# Mutational analysis of a nanobody designed against a FliL family protein

The target is a flagellar basal body-associated FliL family protein from *Thiohalophilus* sp.

Target sequence: MKPRVLFALLVPLLLAPPLWAEDEEDKSEAEEQAAPVVYTAMQPALVVNVNDKGRVRHMQVSVQLKLSDKTIEQYIQQYNPALRHELVMLLSDQPVKKLTSAQGKITLRDEALSALQKVMQEHIQLPAIEAVYFTEMVIQ

Starting nanobody, numbered sequentially like the target: QVQLQESGGGLVQAGGSLRLSCAASGNIIKYYNTGWYRQAPGKEREFVAAIMTSGVTSYADSVKGRFTISRDNAKNTVYLQMNSLKPEDTAVYYCASGVREYWGQGTQVTVSS

Modelled complex:
Amino acid sequence: MKPRVLFALLVPLLLAPPLWAEDEEDKSEAEEQAAPVVYTAMQPALVVNVNDKGRVRHMQVSVQLKLSDKTIEQYIQQYNPALRHELVMLLSDQPVKKLTSAQGKITLRDEALSALQKVMQEHIQLPAIEAVYFTEMVIQ
Amino acid sequence: QVQLQESGGGLVQAGGSLRLSCAASGNIIKYYNTGWYRQAPGKEREFVAAIMTSGVTSYADSVKGRFTISRDNAKNTVYLQMNSLKPEDTAVYYCASGVREYWGQGTQVTVSS
């Protein structure tokens, strides 16, 4: 006749430590230290025309880029004209109301990141830039 | 300085698979973007795949869906899993780090029909 499995169940239950071993492996991977963060400024600052209720005004923008590693900085310098062009095209003729609102700045930051990542992908086959920060926006 | 060493190349039948390894000195894989390039005879070196330090990957259109780049930071090694290989994949494969700043010696991959 078939052997009964019920008496063996108590032993497997006491061996539940494998769940802890799996947790330790997950913790070990999750605790791996990330690479150092690298920032670089786009120089010189950008100057663009913006729209203040139909009036043309000038805005000076300081831009910082978060990079995936420090070797990317040389490519930021090499492709600086293309990167600056994208930001000039994005920021020109923007309404001052949008530029001075928190939500408008977030939207423009995200659009800038996407545009700059496309430039880098085209030239070095990596997005390379992880974030764009508008560290100063001065409208005269 | 950075030293990169490729391994895992060889001769394989069309439709087969190979796994390339790029072992790096120091903590290179953790701190630098790393990728694979290839050069067939009489052709320019071309991009194949890359992995950013964040883990984000990028692939050439010709290898998407067939090749997978991965890394093991503890082993300071980047891998290229190549599946569904075609004769057109025949080339010397180079590991590069810092985009194109540091290069290995290359490993030959030959895909026979």

All structures and changes in binding described here are computational predictions, untested by experiment.

## 1. S54T + G98A

In the starting binder, S54 of CDR2 grazes target E130, and G98 of CDR3 lies beside target T71 and Y75. Predicted binding is greatly reduced, and the starting design is retained. The variant has no reliable bound model. Possibly even a methyl group at position 98 crowds the target helix, but the mutations are not separated here.

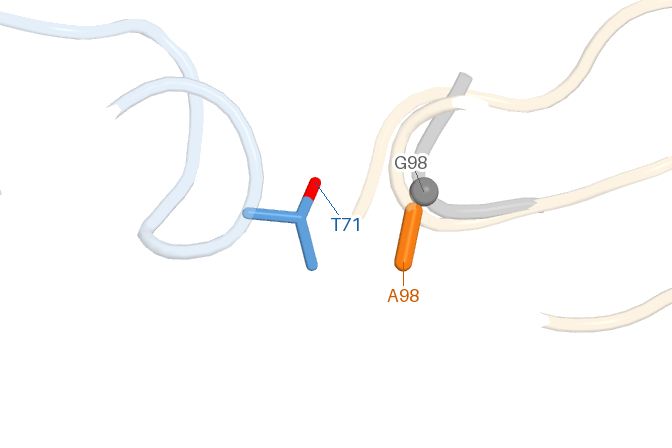
G98A near target T71, overlaid on the earlier pose, with the old residue gray, the new one orange and the target blue. These views use one predicted model apiece and draw its polar contacts as dashes; the text counts only contacts that most of the models share.

## 2. S54T + S58T

Binder S54 sits at the edge of target E130, while S58, also in CDR2, hydrogen-bonds to target Q121 and the Q125 backbone. Predicted binding is essentially unchanged, and neither mutation is kept. T54 rests against E130, but T58 loses the hydrogen bonds, so a gain may offset a loss. The tolerance of S54T points to G98A as the likelier problem in variant 1.

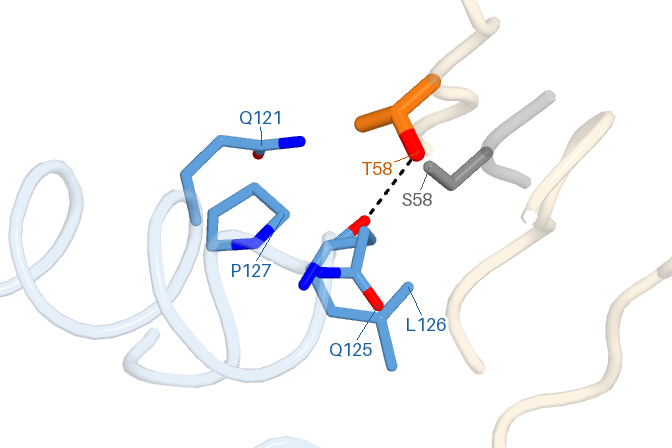
S58T with target Q121, Q125, L126 and P127.

## 3. A50G

The methyl group of binder A50, in CDR2, lies against target L126. Predicted affinity is higher with glycine, and this becomes the best design so far. G50 only brushes L126, while binder Y31 gains contact with target A34. Removing the methyl may let the binder settle differently, although the contacts do not establish this.

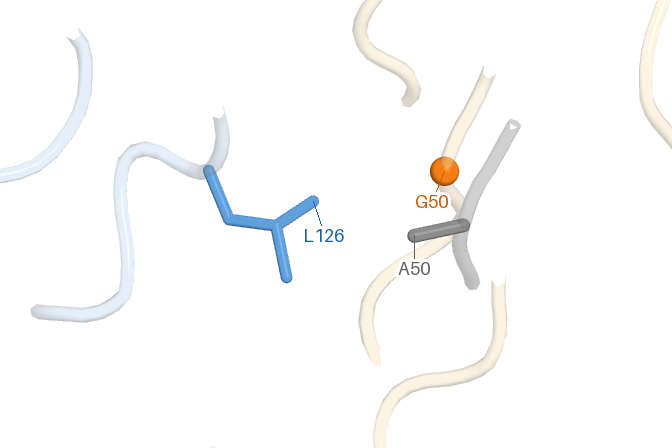
A50G beside target L126.

## 4. N33Q + G98Y

Binder N33, in CDR1, hydrogen-bonds to target S68 and D69 and leans on L126. The backbone of binder G98 now hydrogen-bonds to target T71. Predicted affinity is far lower, and the pair is discarded. No dependable complex emerges. The longer amide may misalign the hydrogen bonds, or the tyrosine ring may not fit.

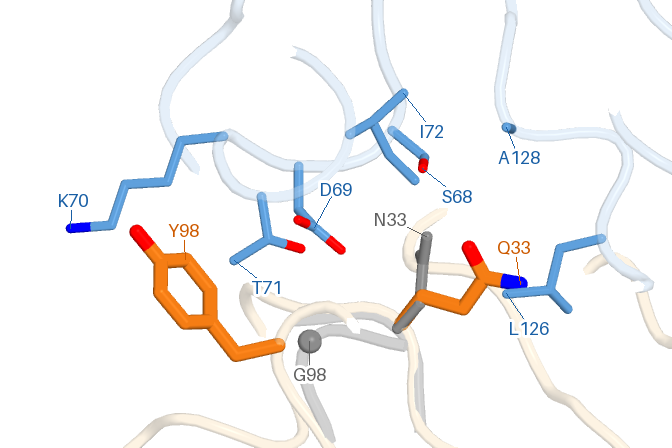
N33Q + G98Y overlaid on the earlier pose, near target S68 to I72, L126 and A128.

## 5. N33V

Binder N33 bonds to target S68 and D69 through its side chain, and to D69 through its backbone. Valine leaves predicted binding about unchanged and is not adopted. V33 preserves the backbone bond and the contact with target L126, which binder V99 now also reaches. The amide's bonds thus appear dispensable, or replaceable by nonpolar packing.

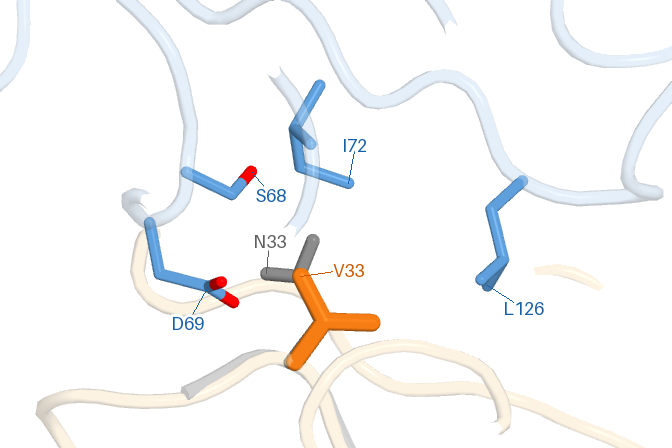
N33V with target S68, D69, I72 and L126, the old binder overlaid on the new pose.

## 6. Y31E + G50P

Binder Y31, in CDR1, lies along target A34, A35 and P36 and hydrogen-bonds to the A34 backbone, while G50 skims target L126. Predicted binding is sharply reduced, so both mutations are dropped. P50 presses on L126, but E31 only grazes target D69. Binder Y32 loses its contact with D69, and the bonds from binder S58 to target Q125 and from binder G98 to target T71 disappear. Charge repulsion near D69 or backbone distortion by proline could be responsible.

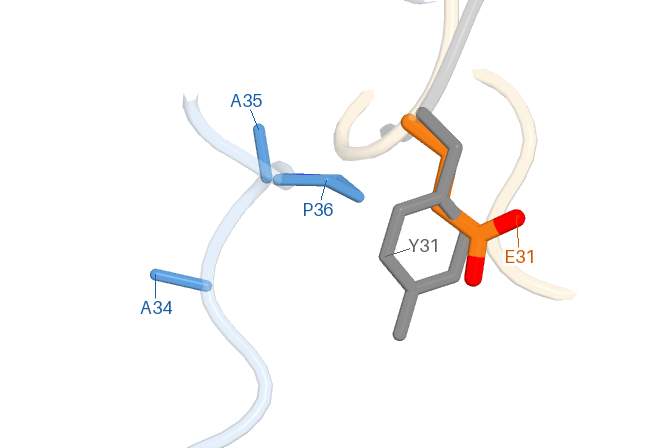
Y31E with target A34, A35 and P36.

## 7. Y31K + G98P

Binder Y31 covers target A34 to P36, and the G98 backbone bonds to target T71. This variant has much lower predicted affinity and is set aside. It cannot be placed on the target with confidence. Proline restricts the backbone and lacks an amide hydrogen, which may disrupt CDR3, though the lysine could also contribute.

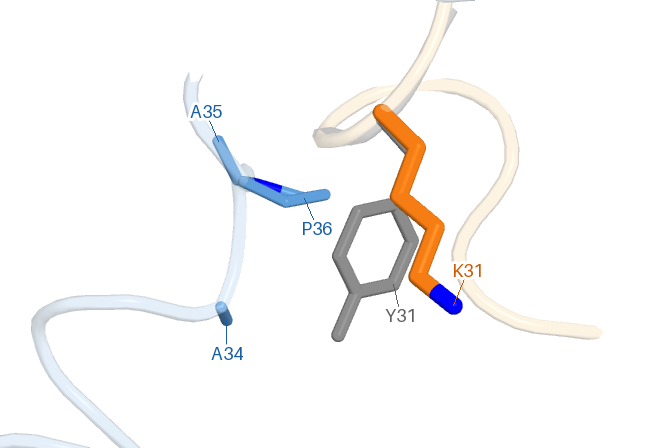
Y31K overlaid on the earlier pose, beside target A34, A35 and P36.

## 8. Y32F + R100S

Binder Y32, in CDR1, rests on target D69 and T71, and R100, in CDR3, hydrogen-bonds to target Q125. Predicted binding is reduced, and the variant is not kept. F32 retains the ring's contacts and adds target K70, whereas S100 loses Q125 and merely brushes target Y75. Binder Y31 no longer packs against target A34, and G98 loses its bond to T71. Serine's short reach is a plausible cause, but neither mutation is tested alone.

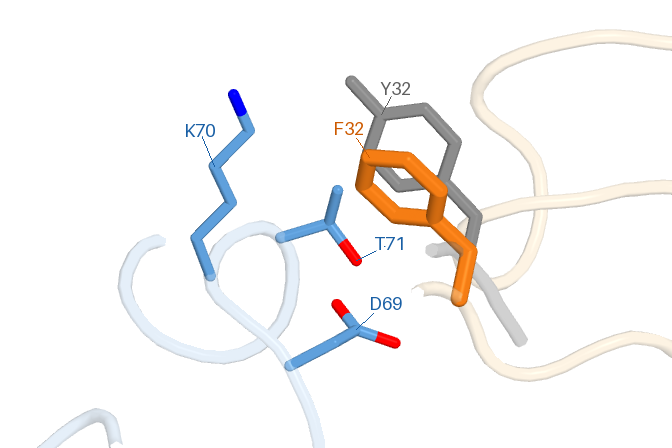
Y32F with target D69, K70 and T71.

## 9. Y32F + G98L

Both binder residues meet target T71: Y32 by packing that extends to D69, and G98 by a backbone hydrogen bond. Predicted affinity is far lower, and the pair is rejected. No trustworthy pose is found. Since F32 retains its contacts in variant 8, leucine at position 98 is the stronger suspect.

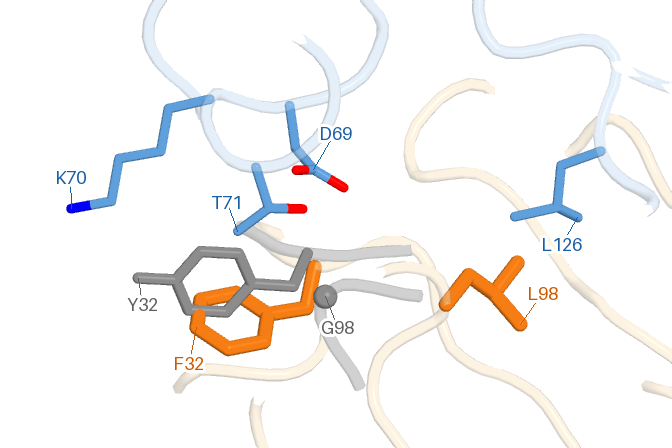
Y32F + G98L overlaid on the earlier pose, with target D69, K70, T71 and L126.

## 10. N33D + S54N

Binder N33 bonds to target S68 and D69, and S54 makes marginal contact with target E130. Predicted binding is severely reduced, and neither change is retained. The bound arrangement is uncertain. Because neutral valine is tolerated at position 33, repulsion between the new aspartate and target D69 is a likelier explanation than loss of the amide.

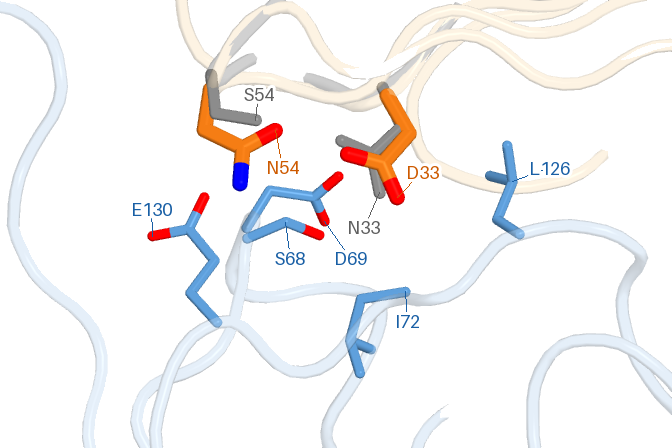
N33D + S54N overlaid on the earlier pose, with target S68, D69, I72, L126 and E130.

## 11. G50R + G98Y

Binder G50 lies just within reach of target L126, and G98 bonds to target T71. With much lower predicted affinity, this variant is also discarded. It yields no credible complex. Either large side chain could obstruct the approach, and the result matches every earlier replacement of G98.

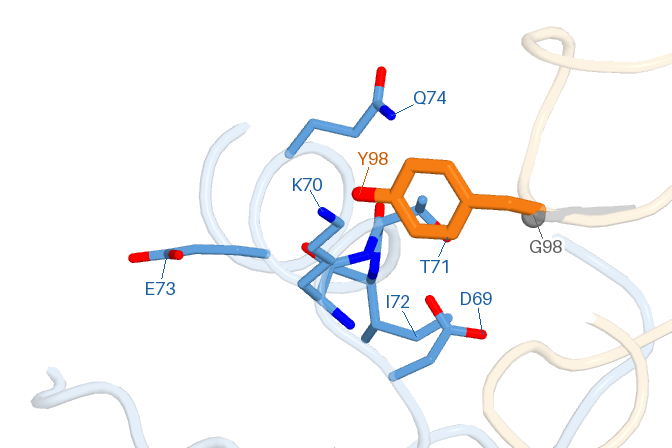
G98Y overlaid on the earlier pose, beside target D69 to Q74.

## 12. Y31T + N33F

In CDR1, Y31 contacts target A34 to P36, while N33 engages target S68, D69 and L126. Predicted binding is greatly reduced, leaving the A50G variant as the best design so far. T31 only skims D69, and F33 keeps the backbone bond and L126 contact without the side-chain bonds. Binder M52 and S54 gain interactions with target E130, as does V99 with L126, but binder G98 loses its bond to target T71. The phenyl ring may be too bulky where valine fits, although Y31T could share the blame.

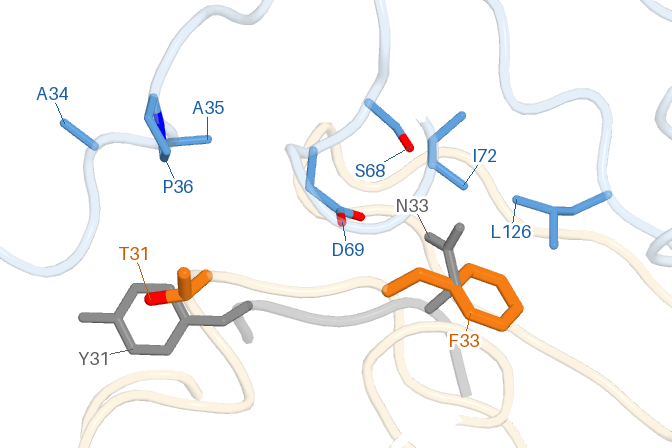
Y31T + N33F with target A34 to P36, S68, D69, I72 and L126.

## 13. K30R + S54N

Binder K30, in CDR1, lies against target A34, and S54 grazes target E130. Predicted binding is improved, and both mutations join A50G in the best design so far. R30 contacts target Q33 instead, and N54 packs against E130. The longer side chains may reach these polar residues more easily, though their contributions cannot be separated. The result also points to N33D as the main liability in variant 10.

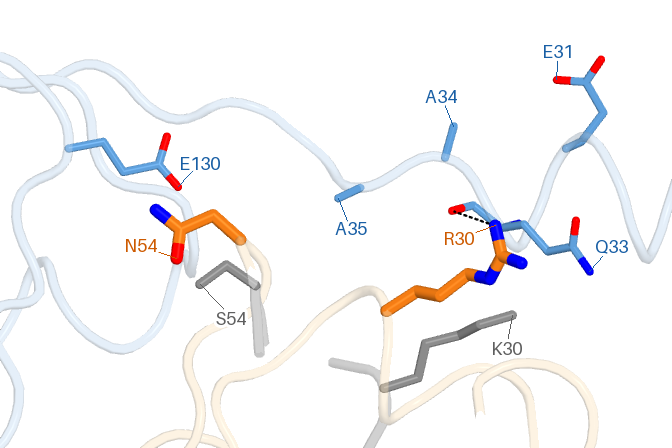
K30R + S54N with target E31, Q33, A34, A35 and E130.

## 14. I51V

Binder I51, in CDR2, has only glancing contact with target L126. Predicted binding is effectively unchanged, and isoleucine stays. V51 is equally peripheral, suggesting that the deleted carbon does little at the interface.

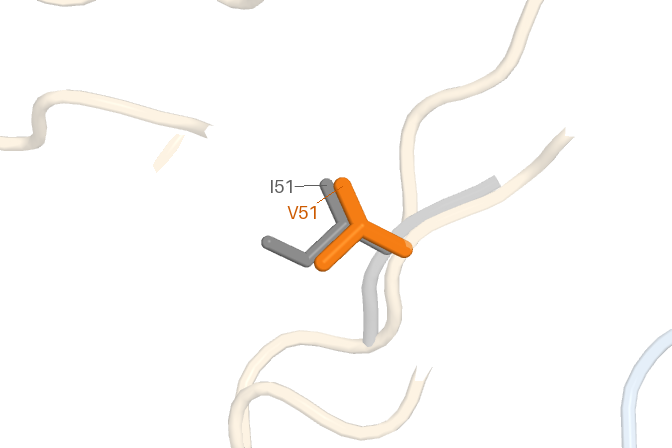
I51V, with no target residue near enough to be drawn.

## 15. Y31A + T53V

Binder Y31 now hydrogen-bonds to the backbone of target E32 and lies on target Q33, A35 and P36. T53, in CDR2, lightly touches target S68 and E130. Predicted affinity is higher, and both mutations are carried forward. A31 gives up the ring's contacts and only brushes target D69. V53 packs against D69 and makes a backbone hydrogen bond to S68, while binder N33 gains a bond to target T71. A closer fit around the S68–D69 loop may outweigh the lost contacts, but neither mutation can be credited alone. Losing tyrosine is therefore unlikely by itself to explain variants 6, 7 and 12.

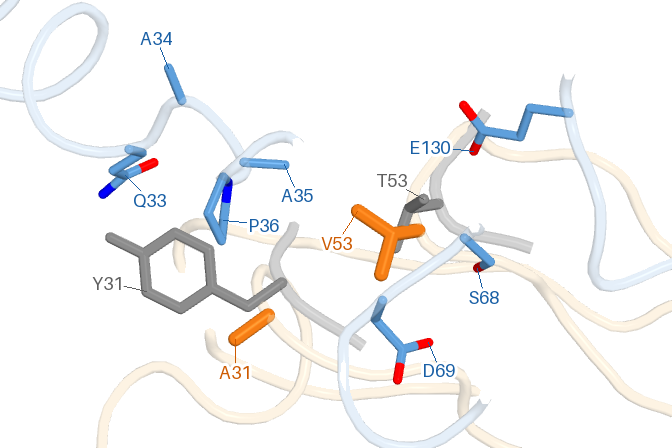
Y31A + T53V with target Q33 to P36, S68, D69 and E130.

## 16. V53T + V99M

Binder V53 contacts target S68 and D69, and V99, in CDR3, sits against target Y75 and I124. Predicted affinity is lower, so both valines remain. T53 hydrogen-bonds to the S68 backbone but no longer packs against D69, and M99 extends to target I72 and L126. Binder N33 trades its bond to target T71 for one to S68, R30 bonds to the target Q33 backbone, and M52 reaches L126. These added contacts do not explain the decline, which may reflect lost packing at position 53 or a strained methionine.

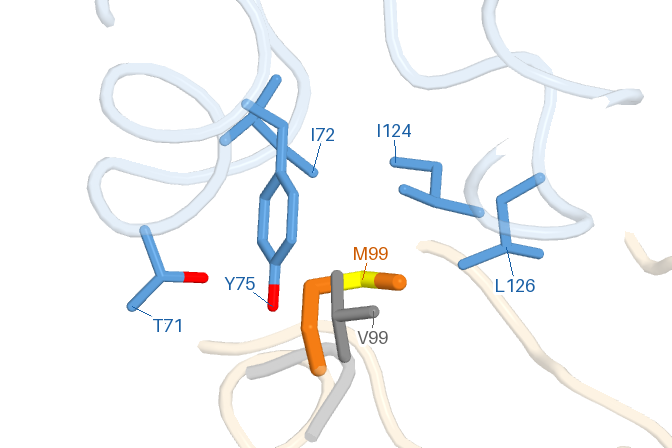
V99M with target T71, I72, Y75, I124 and L126.

## The final design and the target's preferences

The best design overall is variant 15, carrying K30R + Y31A + A50G + T53V + S54N. Its predicted binding is greatly improved over the starting design, and its interface is modelled with confidence.

Final sequence: QVQLQESGGGLVQAGGSLRLSCAASGNIIRAYNTGWYRQAPGKEREFVAGIMVNGVTSYADSVKGRFTISRDNAKNTVYLQMNSLKPEDTAVYYCASGVREYWGQGTQVTVSS

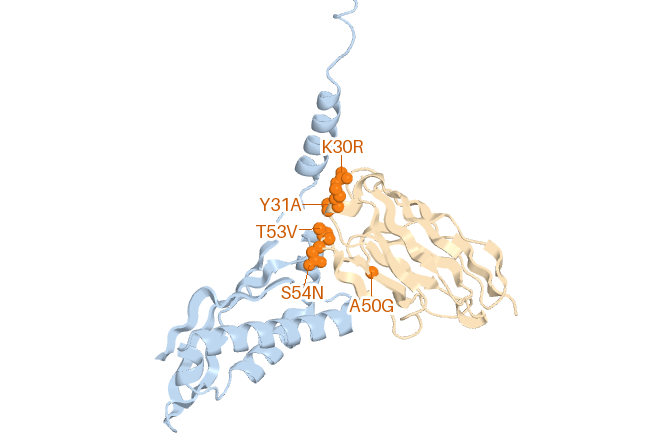
The final complex, with the target pale blue, the binder pale orange and the side chains that differ from the start as orange spheres.

The predictions favor a binder that grips two target stretches, S68 to Y75 and Q121 to E130. On the first, an aromatic ring at binder position 32 covers D69 to T71, and valine at 53 meets S68 and D69. A compact, neutral residue at binder position 33, asparagine or valine, bridges target D69 and L126, while nonpolar V99 spans target Y75 and I124. On the second stretch, binder S58 hydrogen-bonds to Q121 and Q125, and R100 to H123 and Q125. Binder F47, M52 and N54 pack along target Q125 to E130.

Glycine is favored at binder position 50, the only improvement traced to a single mutation. R30 with N54, and A31 with V53, are supported as pairs. The predictions argue against replacing G98, placing acidic or bulky residues at 33, or shortening R100, although each warning rests on paired mutations. Overall, they appear to reward a close, uncrowded fit more than additional contacts.